Mutations in a nanobody modelled against a Lacticaseibacillus DUF2200 protein

The starting design was a 121-residue nanobody that sat against a largely helical face of its target, a DUF2200 domain-containing protein from Lacticaseibacillus. All structures and binding effects described here were computed, and none has been tested experimentally.

Target: MTKSVGEMKMASIYALYLNKVRRKGRSQAELNAVLGWLTGWPEEELAALPETLTVAHFCDQAKWTTHADQISGMICGVRVEKVTDPLMRRVREMDKVVDELAKGRPIAKIIRSGQPN

Starting nanobody: QVQLQESGGGLVQAGGSLRLSCAASGRTDSIDTMGWFRQAPGTEREFVAAIIVIDGESYYADSVKGRFTISIDKAKNTVYLQMNSLKPEDTAVYYCAAGDGPIYSGLPNYWGQGTQVTVSS

Backbone model:
């Protein structure tokens, strides 16, 4: 059976993220903190995602931070870049902050803006 | 260092089929996902399909879902893209990609040189 990205289980994507950050010495708690900030999902729910939850539904239910546009490099002067699929934009944001965590960036620098003091 | 080598591109008639291969070599121990992107002239590189190495779960762009199938031979570190029911709009350079997480966002760690697929009407 073939799946679109949105039809993938979010628990499977989360497992890839966890493997990636653990390979670089970061903890599950750190992953949950970054994803929780970005998506508004409670950290305890991130640790126990239902096997039936798709990537599309996870992104639809998320309460995205108002600072998410700072992650994708979305600046007024560079809006020549086209993002035609809103789902793929949200996935790109998640992948980016996970990559920053895996590269050793301090959580305080991953979480954009002064909102979460 | 990981090297990715594509093969299997060529010219095919609309409605036809083609199979691409990509062999990975080098330090592949951190590669969790392998897949394919494509780029037509004047467009940005777009995701096509990917497969998770450990369990073989695969995922696709909506534009190829139901027509393309990705598979993996883990013993050879080689992924395949079976392309059926080809359309002229599938004409592009196809790039193999590999990374240490999901790659559908356009941030894979490694890229191949690309192989041309041309679908004539």
């Amino acid at each position: 059976m073939t799946k679109s990205v949105g039809e993938m289980k979010m628990a499977s994507i989360y497992a890839l993220y966890l493997n990636k950050v653990r390979r670089k010495g970061r903890s599950q708690a750190e992953l949950n903190a970054v994803l929780g900030w970005l998506t508004g999902w409670p950290e305890e729910e991130l640790a126990a995602l239902p096997e039936t939850l798709t990537v599309a539904h996870f992104c639809d239910q998320a309460k995205w931070t108002t600072h998410a546009d700072q992650i994708s490099g979305m600046i007024c002067g560079v809006r020549v870049e086209k993002v035609t699929d809103p789902l793929m934009r949200r996935v790109r944001e998640m992948d980016k902050v996970v990559d920053e965590l895996a590269k050793g960036r301090p959580i305080a620098k991953i979480i954009r803006s002064g909102q979460p003091n | 260092q990981v090297q990715l080598q594509e093969s299997g591109g060529g010219l095919v008639q609309a409605g036809g089929s083609l199979r691409l291969s990509c062999a990975a070599s080098g330090r592949t121990d951190s590669i969790d996902t392998m897949g394919w992107f494509r780029q037509a002239p004047g467009t940005e590189r777009e995701f096509v399909a990917a497969i998770i190495v450990i369990d073989g779960e695969s995922y696709y762009a909506d534009s190829v879902k139901g027509r393309f199938t990705i598979s993996i031979d883990k013993a050879k570190n080689t992924v395949y893209l079976q392309m059926n029911s080809l359309k002229p709009e599938d004409t592009a350079v196809y790039y193999c990609a590999a990374g240490d997480g999901p790659i559908y966002s356009g941030l894979p760690n490694y890229w191949g040189q690309g192989t041309q697929v041309t679908v004539s009407s």

Residues are numbered sequentially along each chain, without an antibody numbering scheme. In CDR3, P102 lay against target I13, L16 and Y17, and Y104 against target V5, I13, M88 and V91. D100 formed a salt bridge with target K20, and S105 a hydrogen bond with target D95. CDR1 paired D32 with target R23, while CDR2 placed I52 on target L16 and Y59 on target V5 and M8. E57 and framework residues Y60, K65 and G66 held the target's N-terminus. Each design was made from, and compared with, the best so far, termed the baseline.

For I52D/G101Y, the predicted call was much weaker binding. No reliable complex emerged. Aspartate replaced a hydrophobic contact on target L16 with a charge, and tyrosine added bulk where glycine had only grazed target K20. Either could have been responsible.

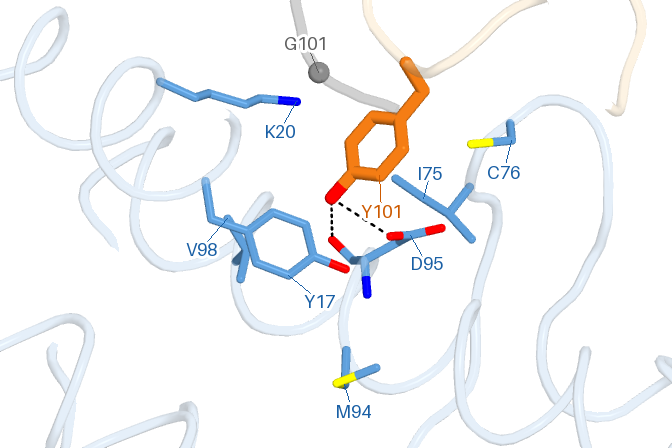
G101Y near target Y17, K20, I75 and D95, with the old residue in gray, the new side chain in orange and target residues in blue. Dashes in these pictures mark polar contacts in a single prediction; only those that persist from model to model count as bonds in the text.

Y59W/D100E in the binder weakened predicted binding. The variant had no dependable placement. A larger ring may have fitted poorly against target V5 and M8, or the longer acid may have reached target K20 at a less suitable angle.

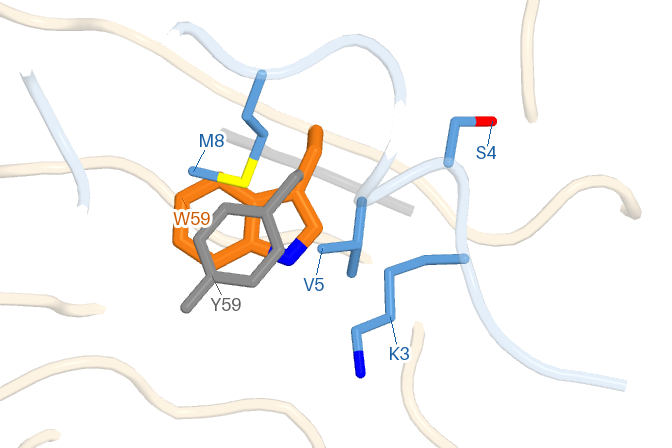
Y59W beside target K3, S4, V5 and M8.

Within the binder, the D100E/G101Q change greatly decreased modelled affinity. Its position on the target was again uncertain. Glutamate retained the charge that had paired with target K20, so side-chain length, or the backbone freedom lost with G101, may have mattered.

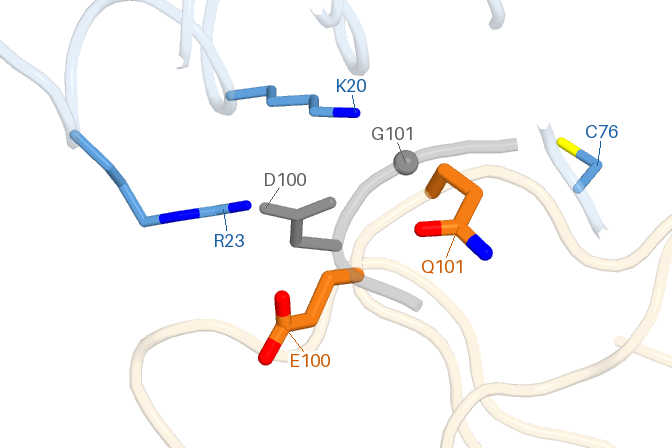
D100E and G101Q with target K20, R23 and C76.

The predicted grip of the S30D/I52D variant loosened sharply, and no credible complex was obtained. S30 had rested against target R23, a plausible partner for an acid. Suspicion therefore fell more on the charge replacing I52 beside target L16, although it was not tested alone.

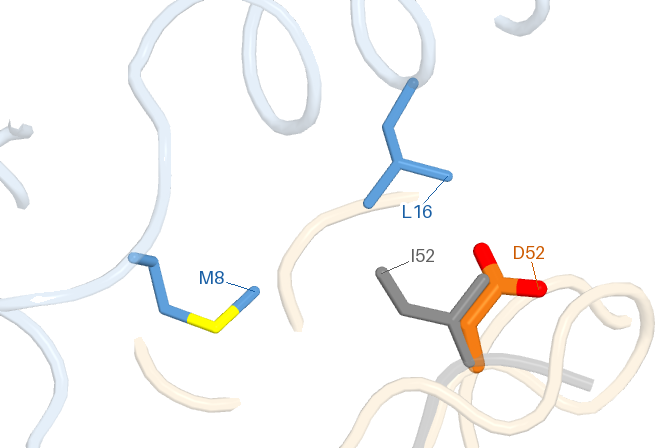
I52D near target M8 and L16, with the variant superimposed on the earlier design's pose.

The S58Y/S105Q variant, modelled with the target, was seemingly a weaker binder. It could not be placed with confidence. S58 in CDR2 had only brushed target K3, whereas S105 had nestled against target R92 and hydrogen-bonded to target D95, an arrangement that the longer glutamine might not reproduce.

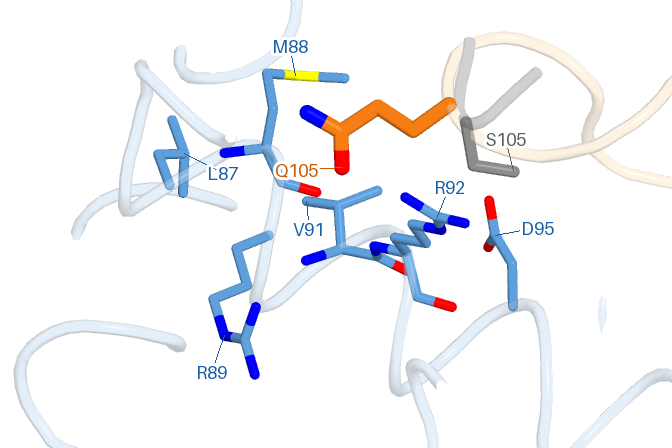
S105Q among target M88, V91, R92 and D95, overlaid on the earlier design's pose.

Introducing I52N/V53L raised predicted affinity, and this design became the baseline. The uncharged asparagine kept the contact with target L16 and added a hydrogen bond to the backbone of target S12. Residue 53 made no lasting target contact before or after. Binder I54 settled onto target A15 and L16, and D32 gained a hydrogen bond to target N19, though S105 lost its packing on target R92. CDR2 may have seated better, through either mutation.

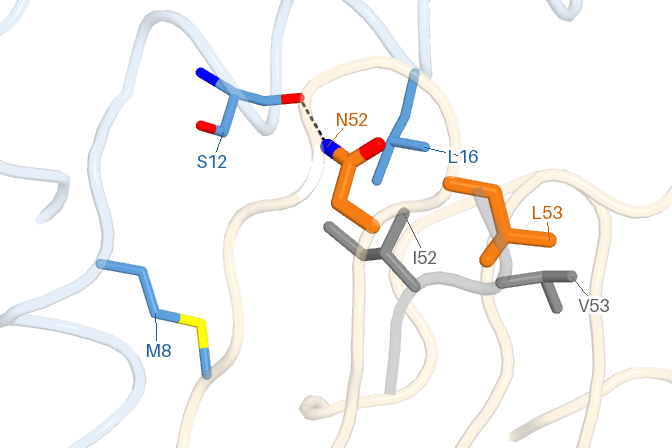
I52N and V53L with target M8, S12 and L16.

For N52F/S105G, the computed verdict was weaker binding. Phenylalanine spread across target M8, S12, I13 and L16 but gave up the hydrogen bond to S12, and the recent gains at binder I54 and D32 disappeared, though D32 now touched target L16. Serine had formed a backbone hydrogen bond to target R92, whereas glycine only skimmed target I75, R92 and D95. The broader aromatic contact apparently did not offset these losses.

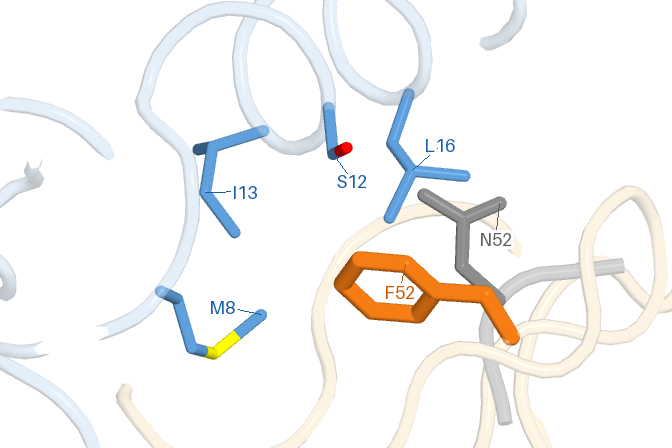
N52F against target M8, S12, I13 and L16.

D32W/L107H was predicted to weaken binding. Tryptophan lay against target N19 but replaced both the hydrogen bond to that residue and the salt bridge to target R23, and binder S30 also left R23. In CDR3, histidine kept leucine's contact with target C76 and added G77. The lost polar pairing was the likelier cost.

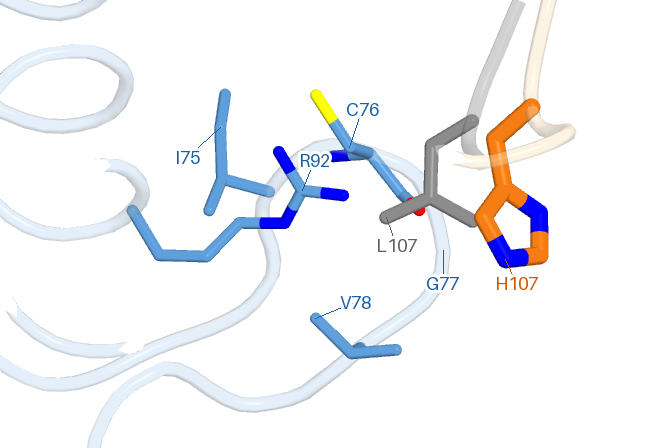
L107H near target I75, C76, G77, V78 and R92.

The S30D/L107R change decreased expected affinity. D30 turned a simple contact with target R23 into a salt bridge, but arginine scarcely reached target C76, where leucine had packed. The binder shifted, bringing S105 onto target V5 and breaking the salt bridge from K65 to target E7. A long cation may have been ill suited to the mostly nonpolar patch near target R92.

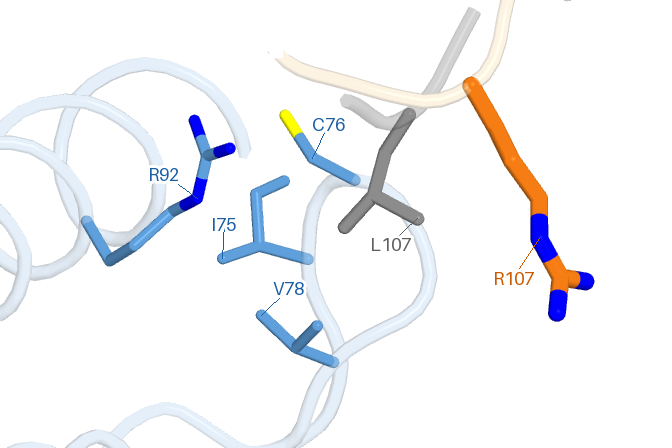
L107R beside target I75, C76, V78 and R92.

The modelled grip of the N52I/P108A variant tightened, making it the new baseline, with V53L retained. Restoring isoleucine kept the contact with target L16 but removed the hydrogen bond to target S12. Binder I54 left target A15 and L16, and D32 traded its bond to target N19 for contact with L16. Framework E44 and R45 now met target V78 and C76. Neither proline nor alanine at 108 steadily touched the target, so any contribution was probably indirect, perhaps through the shape of CDR3.

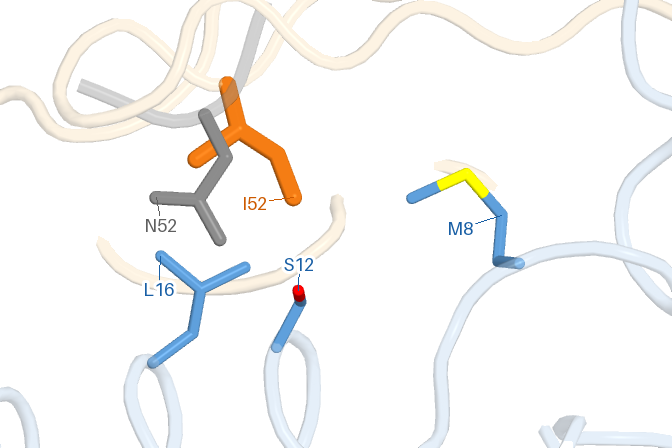
N52I with target M8, S12 and L16.

The Y59V/D100P variant appeared to be a far weaker binder in the model, with no trustworthy complex. Valine offered less reach than the ring that had lain on target M8. Proline removed the charge that paired with target K20 and would also have constrained the CDR3 backbone.

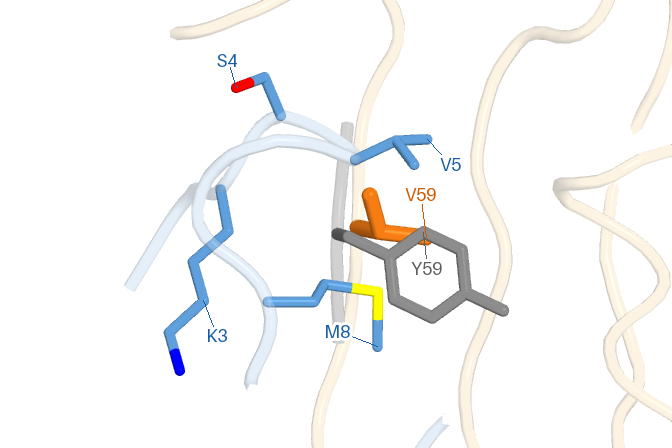
Y59V near target K3, S4, V5 and M8.

Introducing E57W/S105W lowered predicted affinity greatly and left the binding geometry unresolved. E57 had formed a salt bridge with target K3, touched M8 and hydrogen-bonded to S12, while S105 had hydrogen-bonded to target R92 and D95. Bulky indoles were probably poor substitutes in these polar roles.

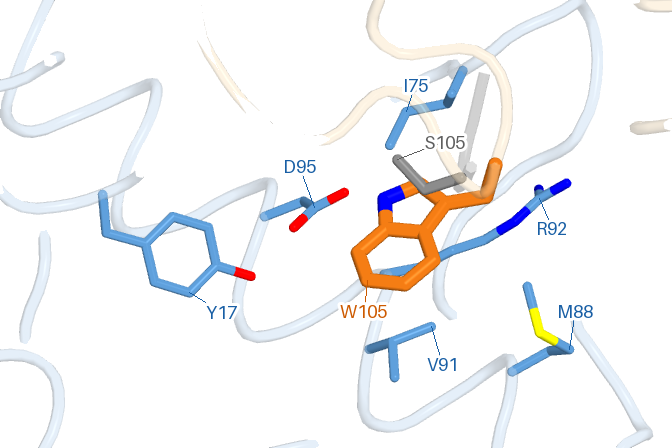
S105W amid target Y17, I75, M88, V91, R92 and D95, superimposed on the earlier design's pose.

For I52E/P102M, the prediction was much weaker binding. No convincing arrangement was found. An acid again faced target L16, and flexible methionine replaced the compact ring that had fitted against target I13, L16 and Y17. Both changes plausibly disturbed the same hydrophobic surface.

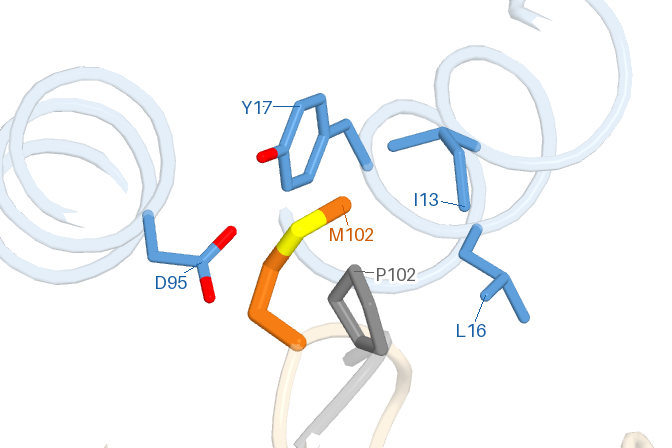
P102M beside target I13, L16, Y17 and D95, placed on the earlier design's pose.

D29E/D100W strongly weakened computed binding. In CDR1, position 29 went from a glancing contact with target R23 to no stable contact. W100 stretched along target K20, R23 and K24 but could not keep the salt bridge to K20. Binder I52 and Y104 gained contacts with target M8 and D95, respectively, while S30, F47 and S105 lost packing on target R23, V5 and R92. This basic patch seemed to favor charge pairing over aromatic coverage.

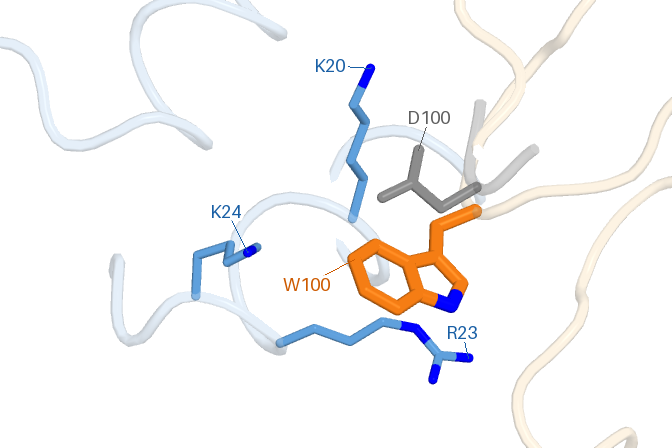
D100W alongside target K20, R23 and K24.

The D55E/Y104N change markedly decreased predicted affinity, and the variant found no well-defined position. D55 in CDR2 had made no persistent target contact, whereas Y104 had covered target V5, I13 and V91. Putting a polar amide on that hydrophobic surface was the more probable cause.

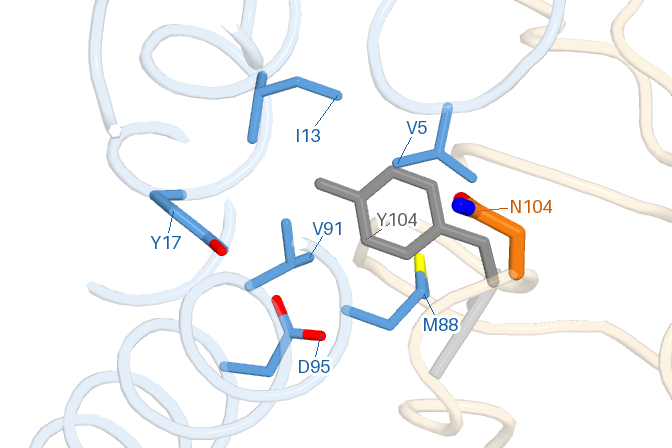
Y104N near target V5, I13, Y17, M88, V91 and D95.

The predicted grip of the Y104V/L107V variant tightened, and both mutations were kept. Position 104 moved from target V5, I13 and V91 to V5, M8 and M88. Position 107 stayed on target I75 but exchanged the acidic D95 and D99 for C76 and R92. Binder D32 regained its hydrogen bond to target N19, I54 returned to target L16, and Y59 met target K3. Binder E44, R45 and E57 lost contact with target V78, C76 and M8, respectively. Smaller hydrophobic side chains may have let CDR3 fit more closely, although their separate contributions were not resolved.

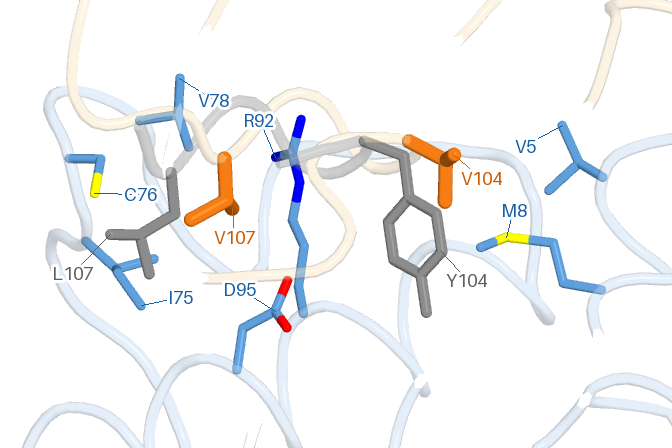
Y104V and L107V with target V5, M8, I75, C76, V78, R92 and D95.

This design was the best overall. It differed from the start by V53L/Y104V/L107V/P108A and was predicted to bind far better, with a confidently modelled interface.

Final nanobody: QVQLQESGGGLVQAGGSLRLSCAASGRTDSIDTMGWFRQAPGTEREFVAAIILIDGESYYADSVKGRFTISIDKAKNTVYLQMNSLKPEDTAVYYCAAGDGPIVSGVANYWGQGTQVTVSS

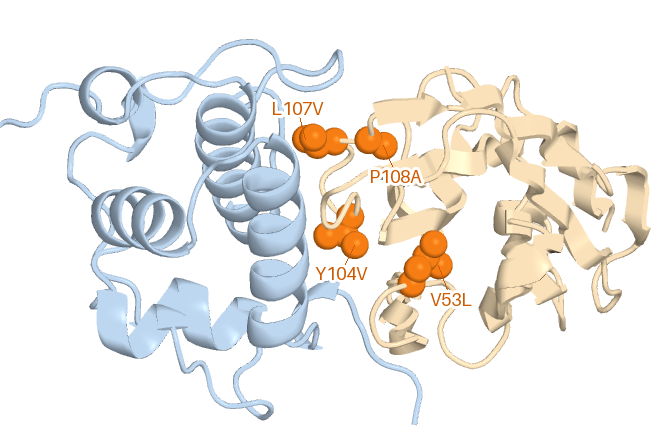
The whole final complex, with the target in pale blue, the binder in pale orange and side chains that differ from the start as orange spheres.

Because mutations came in pairs, preferences at single positions remained inferences. The predictions favored compact hydrophobic side chains at the center: I52 and I54 on target L16, P102 on target I13, L16 and Y17, V104 on target V5, M8 and M88, and V107 on target I75 and C76. Around these, they favored short acids at 32 and 100 for target R23 and K20, and a small hydroxyl at 105 for target D95. The target's N-terminal segment was held by E57, Y59, the Y60 backbone and K65. The predictions disfavored designs with an acid at 52, asparagine at 104, histidine or arginine at 107, or tryptophan in place of a salt-bridging acid, as well as every design that replaced Y59, D100, G101, P102 or S105.